# Nanobody substitutions against a Hymenobacter protein

The target is a gliding motility-associated C-terminal domain-containing protein from Hymenobacter.

Target sequence: MTFSAPVEVRVEPALAIFIPNIFTPNHDGKNDVFELKLQYPRTFQLQVFNRWGREVFNTSTYGDFWTGSGASEGAYYYLCRYSTDCDPAEQTVKGWISLAP

Starting nanobody, numbered sequentially like the target: DVQLVESGGGLVQAGGSLRVSCAASGRTSDIDAMGWFRQAPGKEREFVAAIDWKPVNPYYADSVKGRFTISRDSAKNTVYLQMNSLKPEDTAVYYCAAISIYPDKDKDRFKVDFYWGQGTQVTVSS

The predicted pose of the binder on its target:
Amino acid sequence: MTFSAPVEVRVEPALAIFIPNIFTPNHDGKNDVFELKLQYPRTFQLQVFNRWGREVFNTSTYGDFWTGSGASEGAYYYLCRYSTDCDPAEQTVKGWISLAP
Amino acid sequence: DVQLVESGGGLVQAGGSLRVSCAASGRTSDIDAMGWFRQAPGKEREFVAAIDWKPVNPYYADSVKGRFTISRDSAKNTVYLQMNSLKPEDTAVYYCAAISIYPDKDKDRFKVDFYWGQGTQVTVSS
């Protein structure tokens, strides 16, 4: 809501971005990839690291996702930088994602 | 670099509680998150819980949600894991981890370093 008279400008990070916390790349058609969803993406960068700090995935293309192919089950650390048309300032979100059987 | 020292492990009966702690020393100004992993014999280290420092935000594995609570004392660079309603399957070596996030030299990407403690044994008897 960016064109109204002076009202509270809402930045709704939970509505602007969805990040799964687990995925199961077992090819059942459910949660098979680690994919982030953004509303109105402008810029996007995603990095995923294993528990030893090695980068196992990166992309600057919104819509790309990590399949976990060749990766061990367990926890991975993600770091995503993004902006949206409604909030062009770069946001950084980070957290853990579980790769499960 | 960062050094991590765990303490508070031990033997406890099923249904009991235990608190483990991890103190960080060294280049602690570079720490962005701290957390706990565990490793049972013959298994990979699995994530248990973590807490970011900026902003403060806890994360839990599904298997421990509602039973474990992670907290931090930022003045002492220490994290705690309160473990309640313990089960025999919680038996493992619990490792503290710390994470530093810093820009790559080209600034289009970040680097992440992980630091690990030596571990503390938690044994839950049935």
């Amino acid at each position: 809501m960016t064109f109204s008279a002076p009202v509270e400008v809402r930045v709704e990070p939970a509505l602007a971005i969805f990040i799964p916390n687990i995925f199961t790349p077992n090819h059942d058609g459910k949660n098979d990839v680690f994919e982030l969803k953004l509303q109105y993406p402008r810029t996007f960068q995603l990095q995923v690291f294993n528990r030893w700090g090695r980068e196992v995935f990166n992309t600057s293309t919104y819509g790309d996702f990590w399949t976990g192919s060749g990766a061990s089950e367990g926890a991975y650390y993600y770091l995503c930088r993004y902006s949206t048309d409604c909030d062009p300032a770069e946001q950084t979100v980070k957290g853990w994602i579980s790769l499960a059987p | 670099d960062v050094q991590l020292v765990e303490s508070g492990g031990g033997l406890v009966q099923a249904g009991g509680s235990l608190r483990v702690s991890c103190a960080a020393s060294g280049r602690t100004s570079d720490i962005d998150a701290m957390g706990w992993f565990r490793q049972a014999p013959g298994k990979e280290r699995e994530f248990v819980a973590a807490i970011d420092w900026k902003p403060v935000n806890p994360y839990y594995a599904d298997s421990v949600k509602g039973r474990f609570t992670i907290s931090r004392d930022s003045a002492k660079n220490t994290v705690y894991l309160q473990m309640n309603s313990l089960k025999p399957e919680d038996t493992a070596v619990y490792y503290c981890a710390a994470i530093s996030i810093y820009p790559d030299k080209d600034k289009d990407r970040f680097k992440v370093d992980f630091y690990w403690g030596q571990g503390t044994q938690v044994t839950v008897s049935s």

All structures here are models, and every effect on binding is predicted from them rather than measured.

## 1. Positions 54 and 114

The first variant has serine in place of Lys54 (CDR2), which grazes target Lys94, and valine in place of Phe114 (CDR3), which packs against target Arg51, Trp52, Gly53, Tyr77 and Trp96. Predicted binding is essentially unchanged, so the starting design remains the reference. Ser54 still grazes Lys94 and Val114 keeps only Arg51 and Trp52, suggesting that the ring is dispensable.

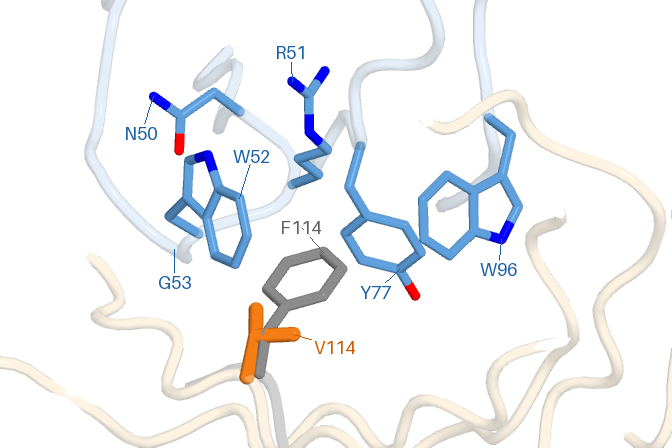
Valine in place of Phe114 near target Arg51, Trp52 and Trp96, with the old side chain gray, the new orange and target residues blue. In every panel, a dashed line is a polar contact in that particular model; some don't hold up in repeat predictions, and the text doesn't count them.

## 2. Positions 103 and 108

CDR3 receives leucine in place of Pro103, which has no steady contact, and asparagine in place of Asp108, whose backbone hydrogen-bonds to target Arg81. The variant outperforms the reference in silico and replaces it. Leu103 brushes Arg81, while Asn108 adds a side-chain hydrogen bond to it and a backbone bond to target Gln45. These bonds may explain the gain, although neither substitution is isolated.

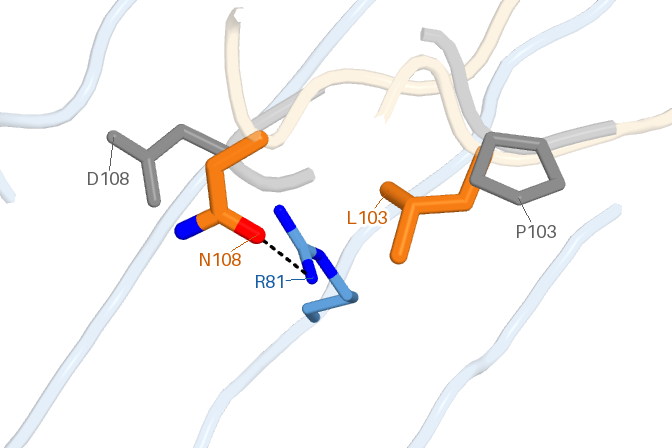
Asparagine in place of Asp108 and leucine in place of Pro103, with target Arg81.

## 3. Positions 108 and 110

Serine in place of Asn108 accompanies isoleucine in place of Phe110, which packs against target Leu79, Arg81 and Thr92 and bonds through its backbone to Gln47. The variant falls far behind in the prediction, with no reliable pose. Both side chains shrink, plausibly loosening the hold around Arg81.

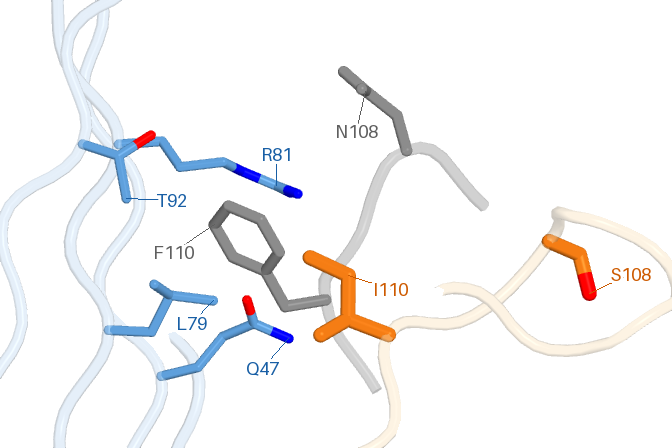
Isoleucine in place of Phe110 and serine in place of Asn108, with target Gln47, Leu79, Arg81 and Thr92.

## 4. Positions 103 and 114

Here tyrosine stands in place of Leu103, which brushes target Arg81, and glutamate in place of Phe114, which lies against target Arg51, Trp52, Gly53 and Trp96. The pair is predicted to impair binding severely, leaving the pose uncertain. Burying a carboxylate beside tryptophans may be costly, even with an arginine nearby.

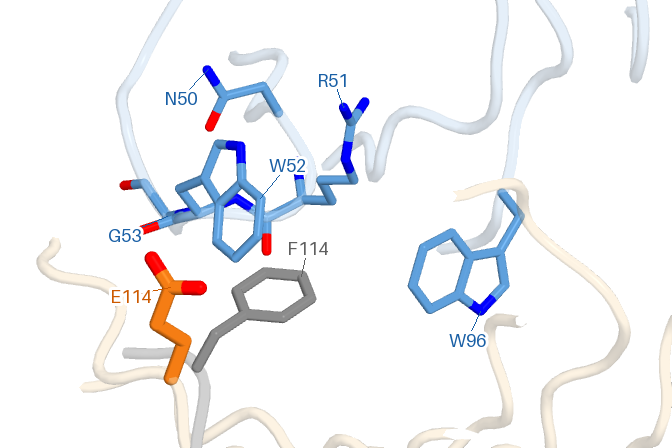
Glutamate in place of Phe114, overlaid on the earlier pose near target Arg51, Trp52 and Trp96.

## 5. Positions 99 and 112

This CDR3 variant has valine in place of Ile99, which contacts target Tyr77 and Trp96, and proline in place of Val112, which contacts target Phe49. It underperforms in silico. Val99 no longer reaches Trp96. Pro112 keeps Phe49 but may distort the loop, since Asn108 loses its bond to target Gln45.

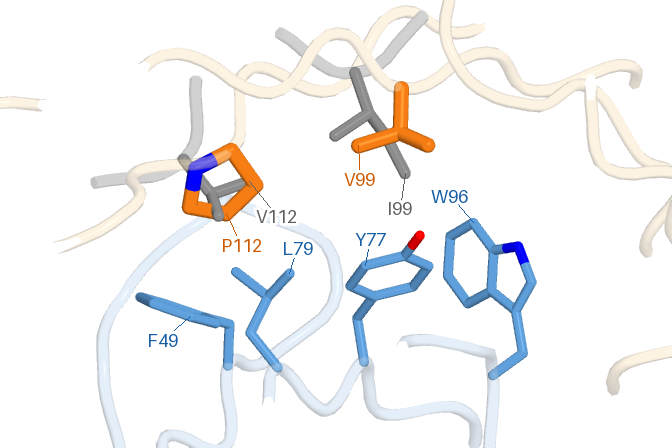
Proline in place of Val112 and valine in place of Ile99, with target Phe49, Tyr77 and Trp96.

## 6. Positions 59, 99, 101 and 108

Aspartate in place of Tyr59 (CDR2) is combined with leucine in place of Ile99, lysine in place of Ile101 and glycine in place of Asn108. The old residues contact target Gly95/Trp96, Tyr77/Trp96, Tyr77/Leu79 and Gln45/Arg81, respectively. The prediction puts this variant far behind, without a dependable pose. Charges at positions 59 and 101 probably suit the largely nonpolar surface poorly.

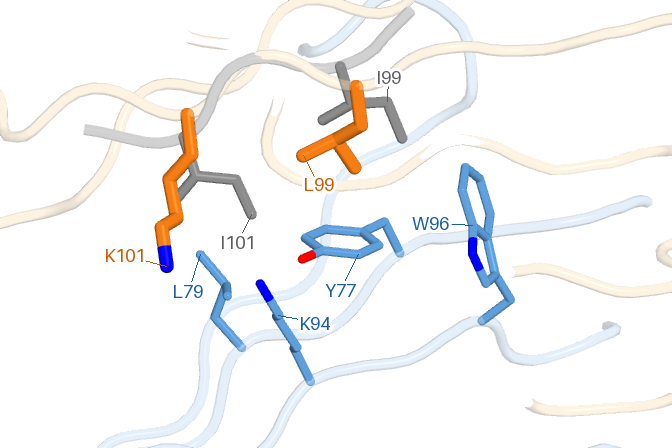
Lysine in place of Ile101 and leucine in place of Ile99, with target Tyr77, Leu79 and Trp96.

## 7. Positions 52, 54, 59 and 103

The substitutions are serine in place of Asp52, asparagine in place of Lys54, arginine in place of Tyr59 and tryptophan in place of Leu103. Asp52 grazes target Tyr77 and Lys94, the Lys54 backbone bonds to Lys94, Tyr59 covers Gly95 and Trp96, and Leu103 brushes Arg81. Together they are predicted to impair binding. Trp103 packs against Arg81, but Arg59 only skims target Ile19 and Tyr78, and Asn108 loses its hydrogen bonds, suggesting a less favorable seating.

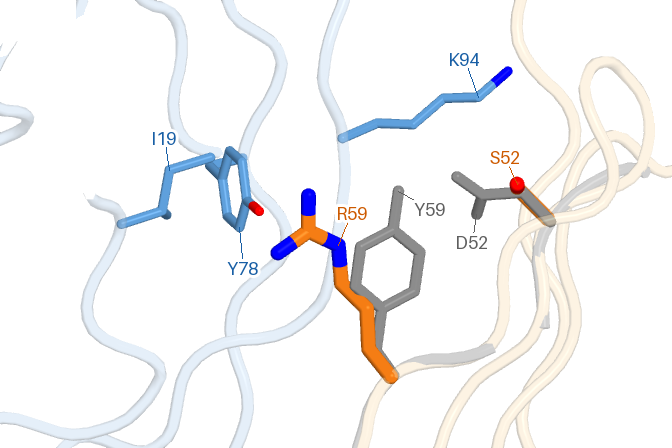
Arginine in place of Tyr59 and serine in place of Asp52 near target Ile19, Tyr78 and Lys94, with the old binder overlaid on the new pose.

## 8. Positions 101 and 112

CDR3 takes tyrosine in place of Ile101, which rests on target Tyr77 and Leu79, and leucine in place of Val112, which rests on target Phe49. This variant comes out ahead in the prediction and becomes the reference. Both keep their partners, while Tyr101 adds packing and a hydrogen bond with target Lys94, and Leu112 reaches Tyr77. The larger side chains probably fill the interface more completely.

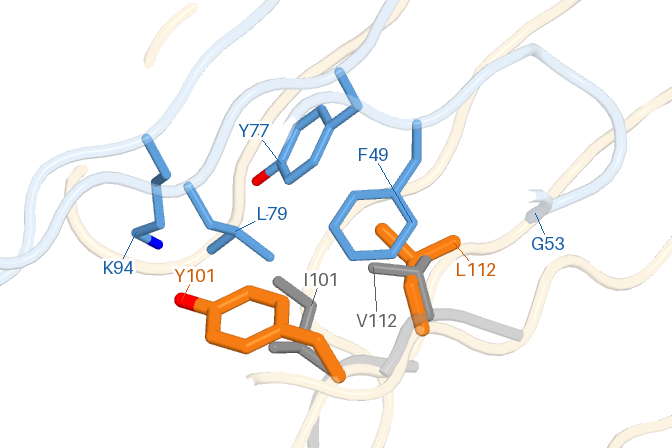
Tyrosine in place of Ile101 and leucine in place of Val112, with target Phe49, Tyr77, Leu79 and Lys94.

## 9. Positions 33 and 99

Aspartate in place of Ala33 (CDR1), which has no steady partner, joins phenylalanine in place of Ile99, which touches target Tyr77 and Trp96. The combination underperforms in silico. Asp33 hydrogen-bonds to Tyr77 and forms a salt bridge with target Lys94, while Phe99 retains only Trp96. Binder Lys54 and Tyr101 lose their bonds to Lys94, and Tyr101 leaves Tyr77, perhaps offsetting the gains.

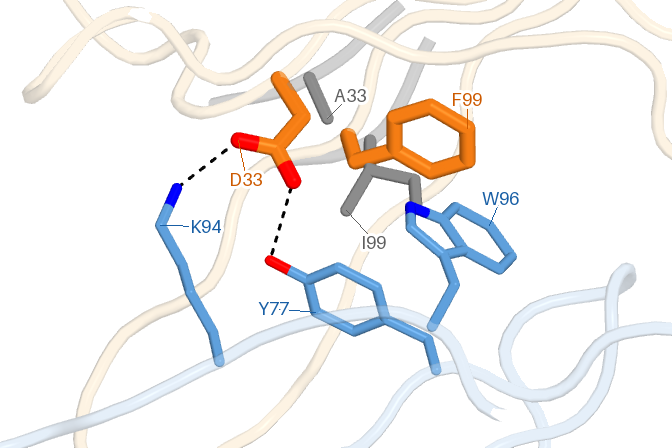
Aspartate in place of Ala33 and phenylalanine in place of Ile99, with target Tyr77, Lys94 and Trp96.

## 10. Positions 103 and 112

This variant carries tyrosine in place of Leu103, now packed against target Arg81, and glycine in place of Leu112, which spans target Phe49 and Tyr77. It is predicted to impair binding greatly, and no convincing pose emerges. Glycine would empty a hydrophobic site, though Tyr103 may also contribute.

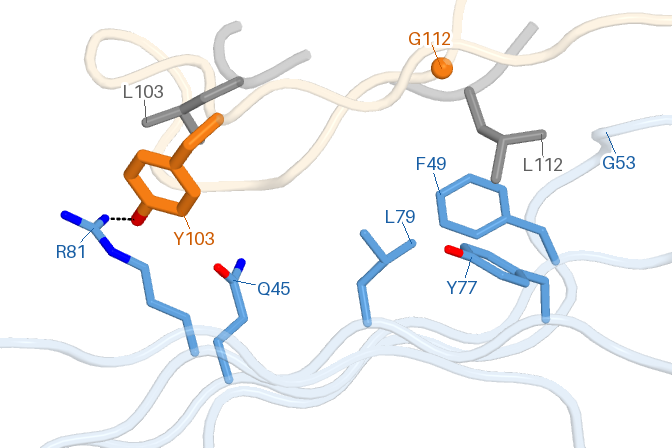
Glycine in place of Leu112 and tyrosine in place of Leu103, with target Phe49, Tyr77 and Arg81.

## 11. Positions 52, 99, 101 and 114

Phenylalanine in place of Asp52 comes with asparagine in place of both Ile99 and Tyr101, and isoleucine in place of Phe114. Asp52 skims target Tyr77 and Lys94 through Trp96, and the others pack against Tyr77/Trp96, Tyr77/Leu79/Lys94 and Arg51/Trp52/Trp96, respectively. The variant underperforms badly in silico. Phe52 packs more closely and Ile114 holds Trp52, but Asn99 only grazes its partners and Asn101 keeps just Leu79. Small amides probably cover this surface poorly.

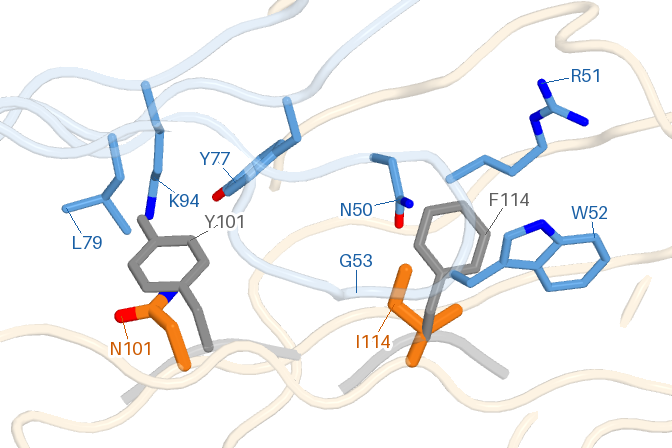
Isoleucine in place of Phe114 and asparagine in place of Tyr101, with target Trp52, Tyr77, Leu79 and Lys94.

## 12. Positions 50, 55, 109 and 110

CDR2 receives arginine in place of Ala50, which sits on target Trp96, and asparagine in place of Pro55, which grazes Lys94. CDR3 receives aspartate in place of Arg109, salt-bridged to target Glu55, and tyrosine in place of Phe110, which covers Gln47, Leu79, Arg81 and Thr92. The result lies far behind in the prediction, with no trustworthy pose. Asp109 could repel Glu55, and Arg50 could crowd Trp96.

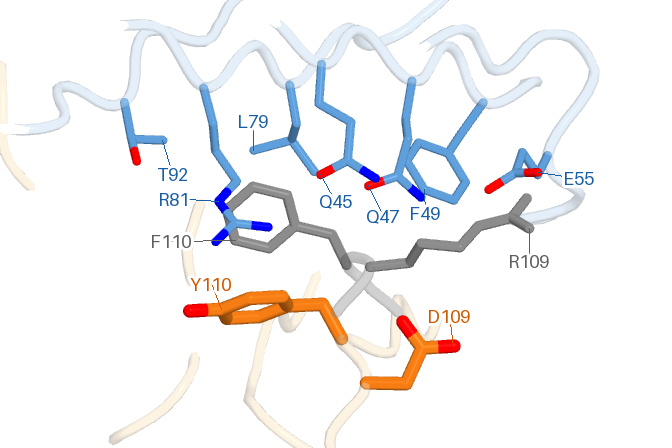
Tyrosine in place of Phe110 and aspartate in place of Arg109, overlaid on the earlier pose near target Glu55, Leu79 and Arg81.

## 13. Positions 109 and 110

Lysine in place of Arg109, which contacts target Glu55 and Asn58, is paired with tryptophan in place of Phe110, which contacts target Gln47, Leu79, Arg81 and Thr92. The pair is predicted to impair binding. Lys109 keeps the salt bridge but loses Asn58, Trp110 keeps every partner, and Tyr101 loses its bond to target Lys94. These modest changes only partly explain the result.

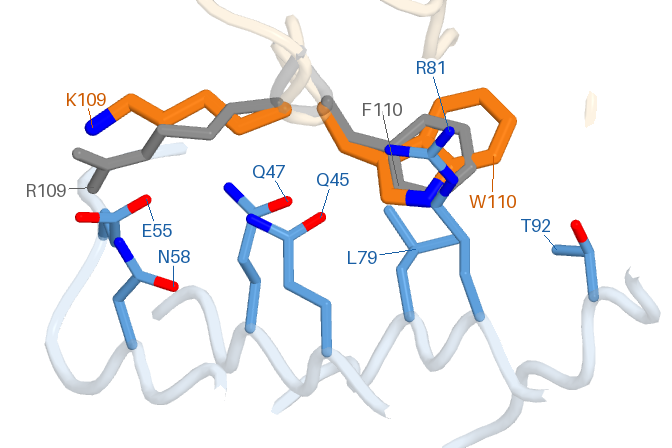
Tryptophan in place of Phe110 and lysine in place of Arg109, with target Glu55, Asn58, Leu79 and Arg81.

## 14. Positions 52, 59, 110 and 112

This variant has serine in place of Asp52 and proline in place of Tyr59, both beside target Gly95 and Trp96. It also has glutamine in place of Phe110, over target Leu79 and Arg81, and valine in place of Leu112, over Phe49 and Tyr77. It underperforms heavily in silico, and its pose is unresolved. Removing both aromatic rings probably sacrifices too much packing.

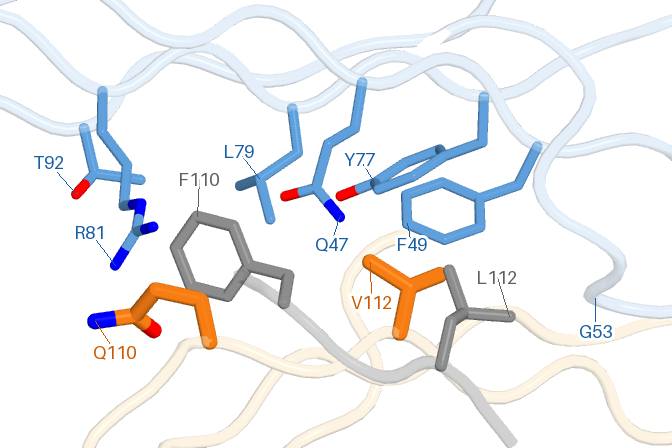
Glutamine in place of Phe110 and valine in place of Leu112, with target Phe49, Tyr77, Leu79 and Arg81.

## 15. Positions 59 and 114

Arginine in place of Tyr59, which covers target Gly95 and Trp96, accompanies leucine in place of Phe114, which touches target Arg51, Trp52 and Trp96. The variant comes out behind in the prediction. Leu114 preserves those contacts, whereas Arg59 trades its packing for a bond to the target Lys94 backbone. Binder Ala50 also leaves Trp96, so poorer coverage there is a likely cause.

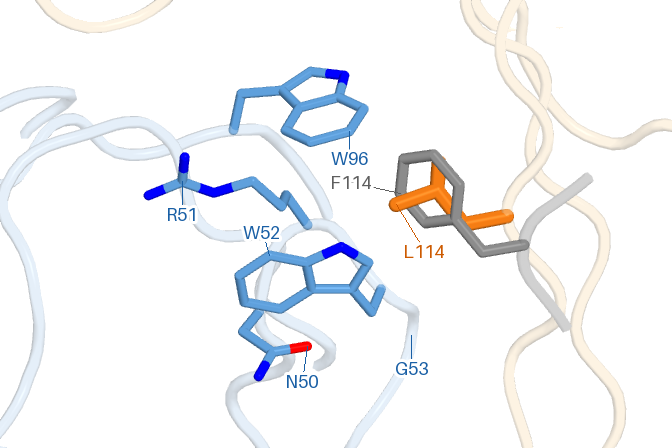
Leucine in place of Phe114, with target Arg51, Trp52 and Trp96.

## 16. Positions 50 and 109

The binder takes leucine in place of Ala50, which contacts target Trp96, and tyrosine in place of Arg109, which contacts target Glu55 and Asn58. A large impairment of binding is predicted. Tyr109 packs against target Gln47 but forfeits the salt bridge. Leu50, although bigger, only grazes target Tyr77 and Trp96, suggesting that its bulk holds the surfaces apart.

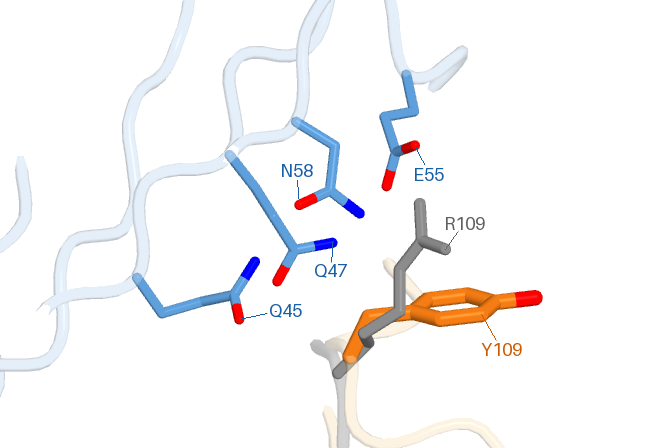
Tyrosine in place of Arg109, with target Gln47, Glu55 and Asn58.

## 17. Positions 103, 109, 110 and 112

CDR3 carries phenylalanine in place of Leu103, isoleucine in place of both Arg109 and Leu112, and leucine in place of Phe110. Leu103 and Phe110 share target Arg81, Arg109 pairs with Glu55, and Leu112 contacts Phe49 and Tyr77. The prediction places the variant far behind, with no credible pose. Hydrophobicity alone seems unable to replace the salt bridge and the original shapes.

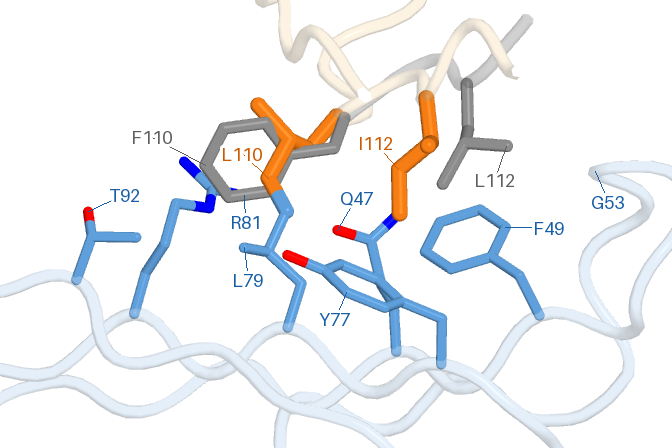
Leucine in place of Phe110 and isoleucine in place of Leu112, with target Phe49, Tyr77, Leu79 and Arg81.

## 18. Positions 52, 55, 109 and 112

Glutamate in place of Asp52 and leucine in place of Pro55 alter light contacts with target Lys94. Asparagine in place of Arg109 and lysine in place of Leu112 alter the partners of target Glu55 and Phe49/Tyr77. In silico the variant underperforms sharply, yielding no reliable pose. It probably both loses a salt bridge and buries a charge between aromatic rings.

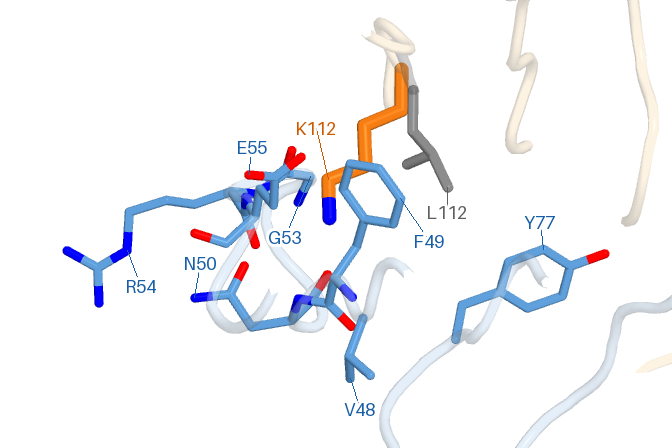
Lysine in place of Leu112, overlaid on the earlier pose near target Phe49, Glu55 and Tyr77.

## 19. Positions 33, 99, 102 and 114

Aspartate in place of Ala33 and phenylalanine in place of Ile99 return, with phenylalanine in place of Tyr102 and valine in place of Phe114. Ala33 and Tyr102 lack steady contacts, Ile99 touches target Tyr77 and Trp96, and Phe114 touches Arg51, Trp52 and Trp96. The combination is predicted to improve binding and becomes the reference.

Asp33 and Phe99 make the contacts seen in variant 9, Phe102 has no steady partner, and Val114 keeps only Trp52. Binder Asp32 and Asp52 now also engage target Lys94, through a backbone bond and a salt bridge, respectively. The reversal from variant 9 must involve position 102, 114 or both; perhaps the smaller valine makes room for Phe99.

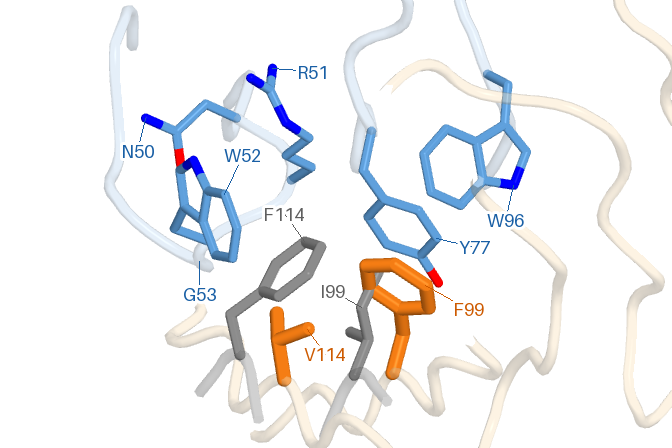
Valine in place of Phe114 and phenylalanine in place of Ile99, with target Trp52, Tyr77 and Trp96.

## What the predictions favor

The best design combines the substitutions of variants 2, 8 and 19. It far outperforms the starting nanobody in silico, and its interface is modelled with confidence.

Final sequence: DVQLVESGGGLVQAGGSLRVSCAASGRTSDIDDMGWFRQAPGKEREFVAAIDWKPVNPYYADSVKGRFTISRDSAKNTVYLQMNSLKPEDTAVYYCAAFSYFLDKDKNRFKLDVYWGQGTQVTVSS

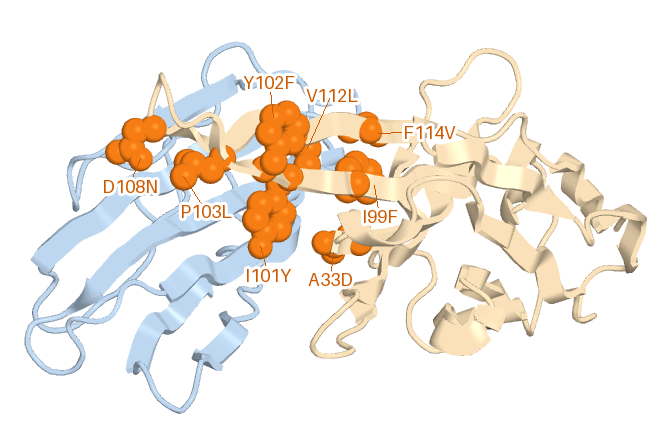
The final complex, with the target pale blue, the binder pale orange and side chains that differ from the start as orange spheres.

The predictions favor nonpolar coverage of the target's exposed aromatics. Target Trp96 is met by framework Phe37 and Phe47, a small Ala50, an aromatic Tyr59 and a hydrophobic residue at 99. Target Phe49 and Tyr77 suit leucine at 112, while Leu79 and Thr92 suit Tyr101 and Phe110. Target Trp52 is covered by framework Arg45 and Trp116 and by position 114, where valine suffices and may be preferable alongside Phe99.

Around this core, the favored binder offers Asp33 and Asp52 to target Lys94, Arg109 to target Glu55, and Asn108 to target Gln45 and Arg81. The predictions discourage charge at 59, 101, 112 or 114, bulk at 50, replacing Phe110 and losing the positive charge at 109. Because every variant combines substitutions, these preferences remain inferences, and a pair that is unfavorable in one setting can be favorable in another.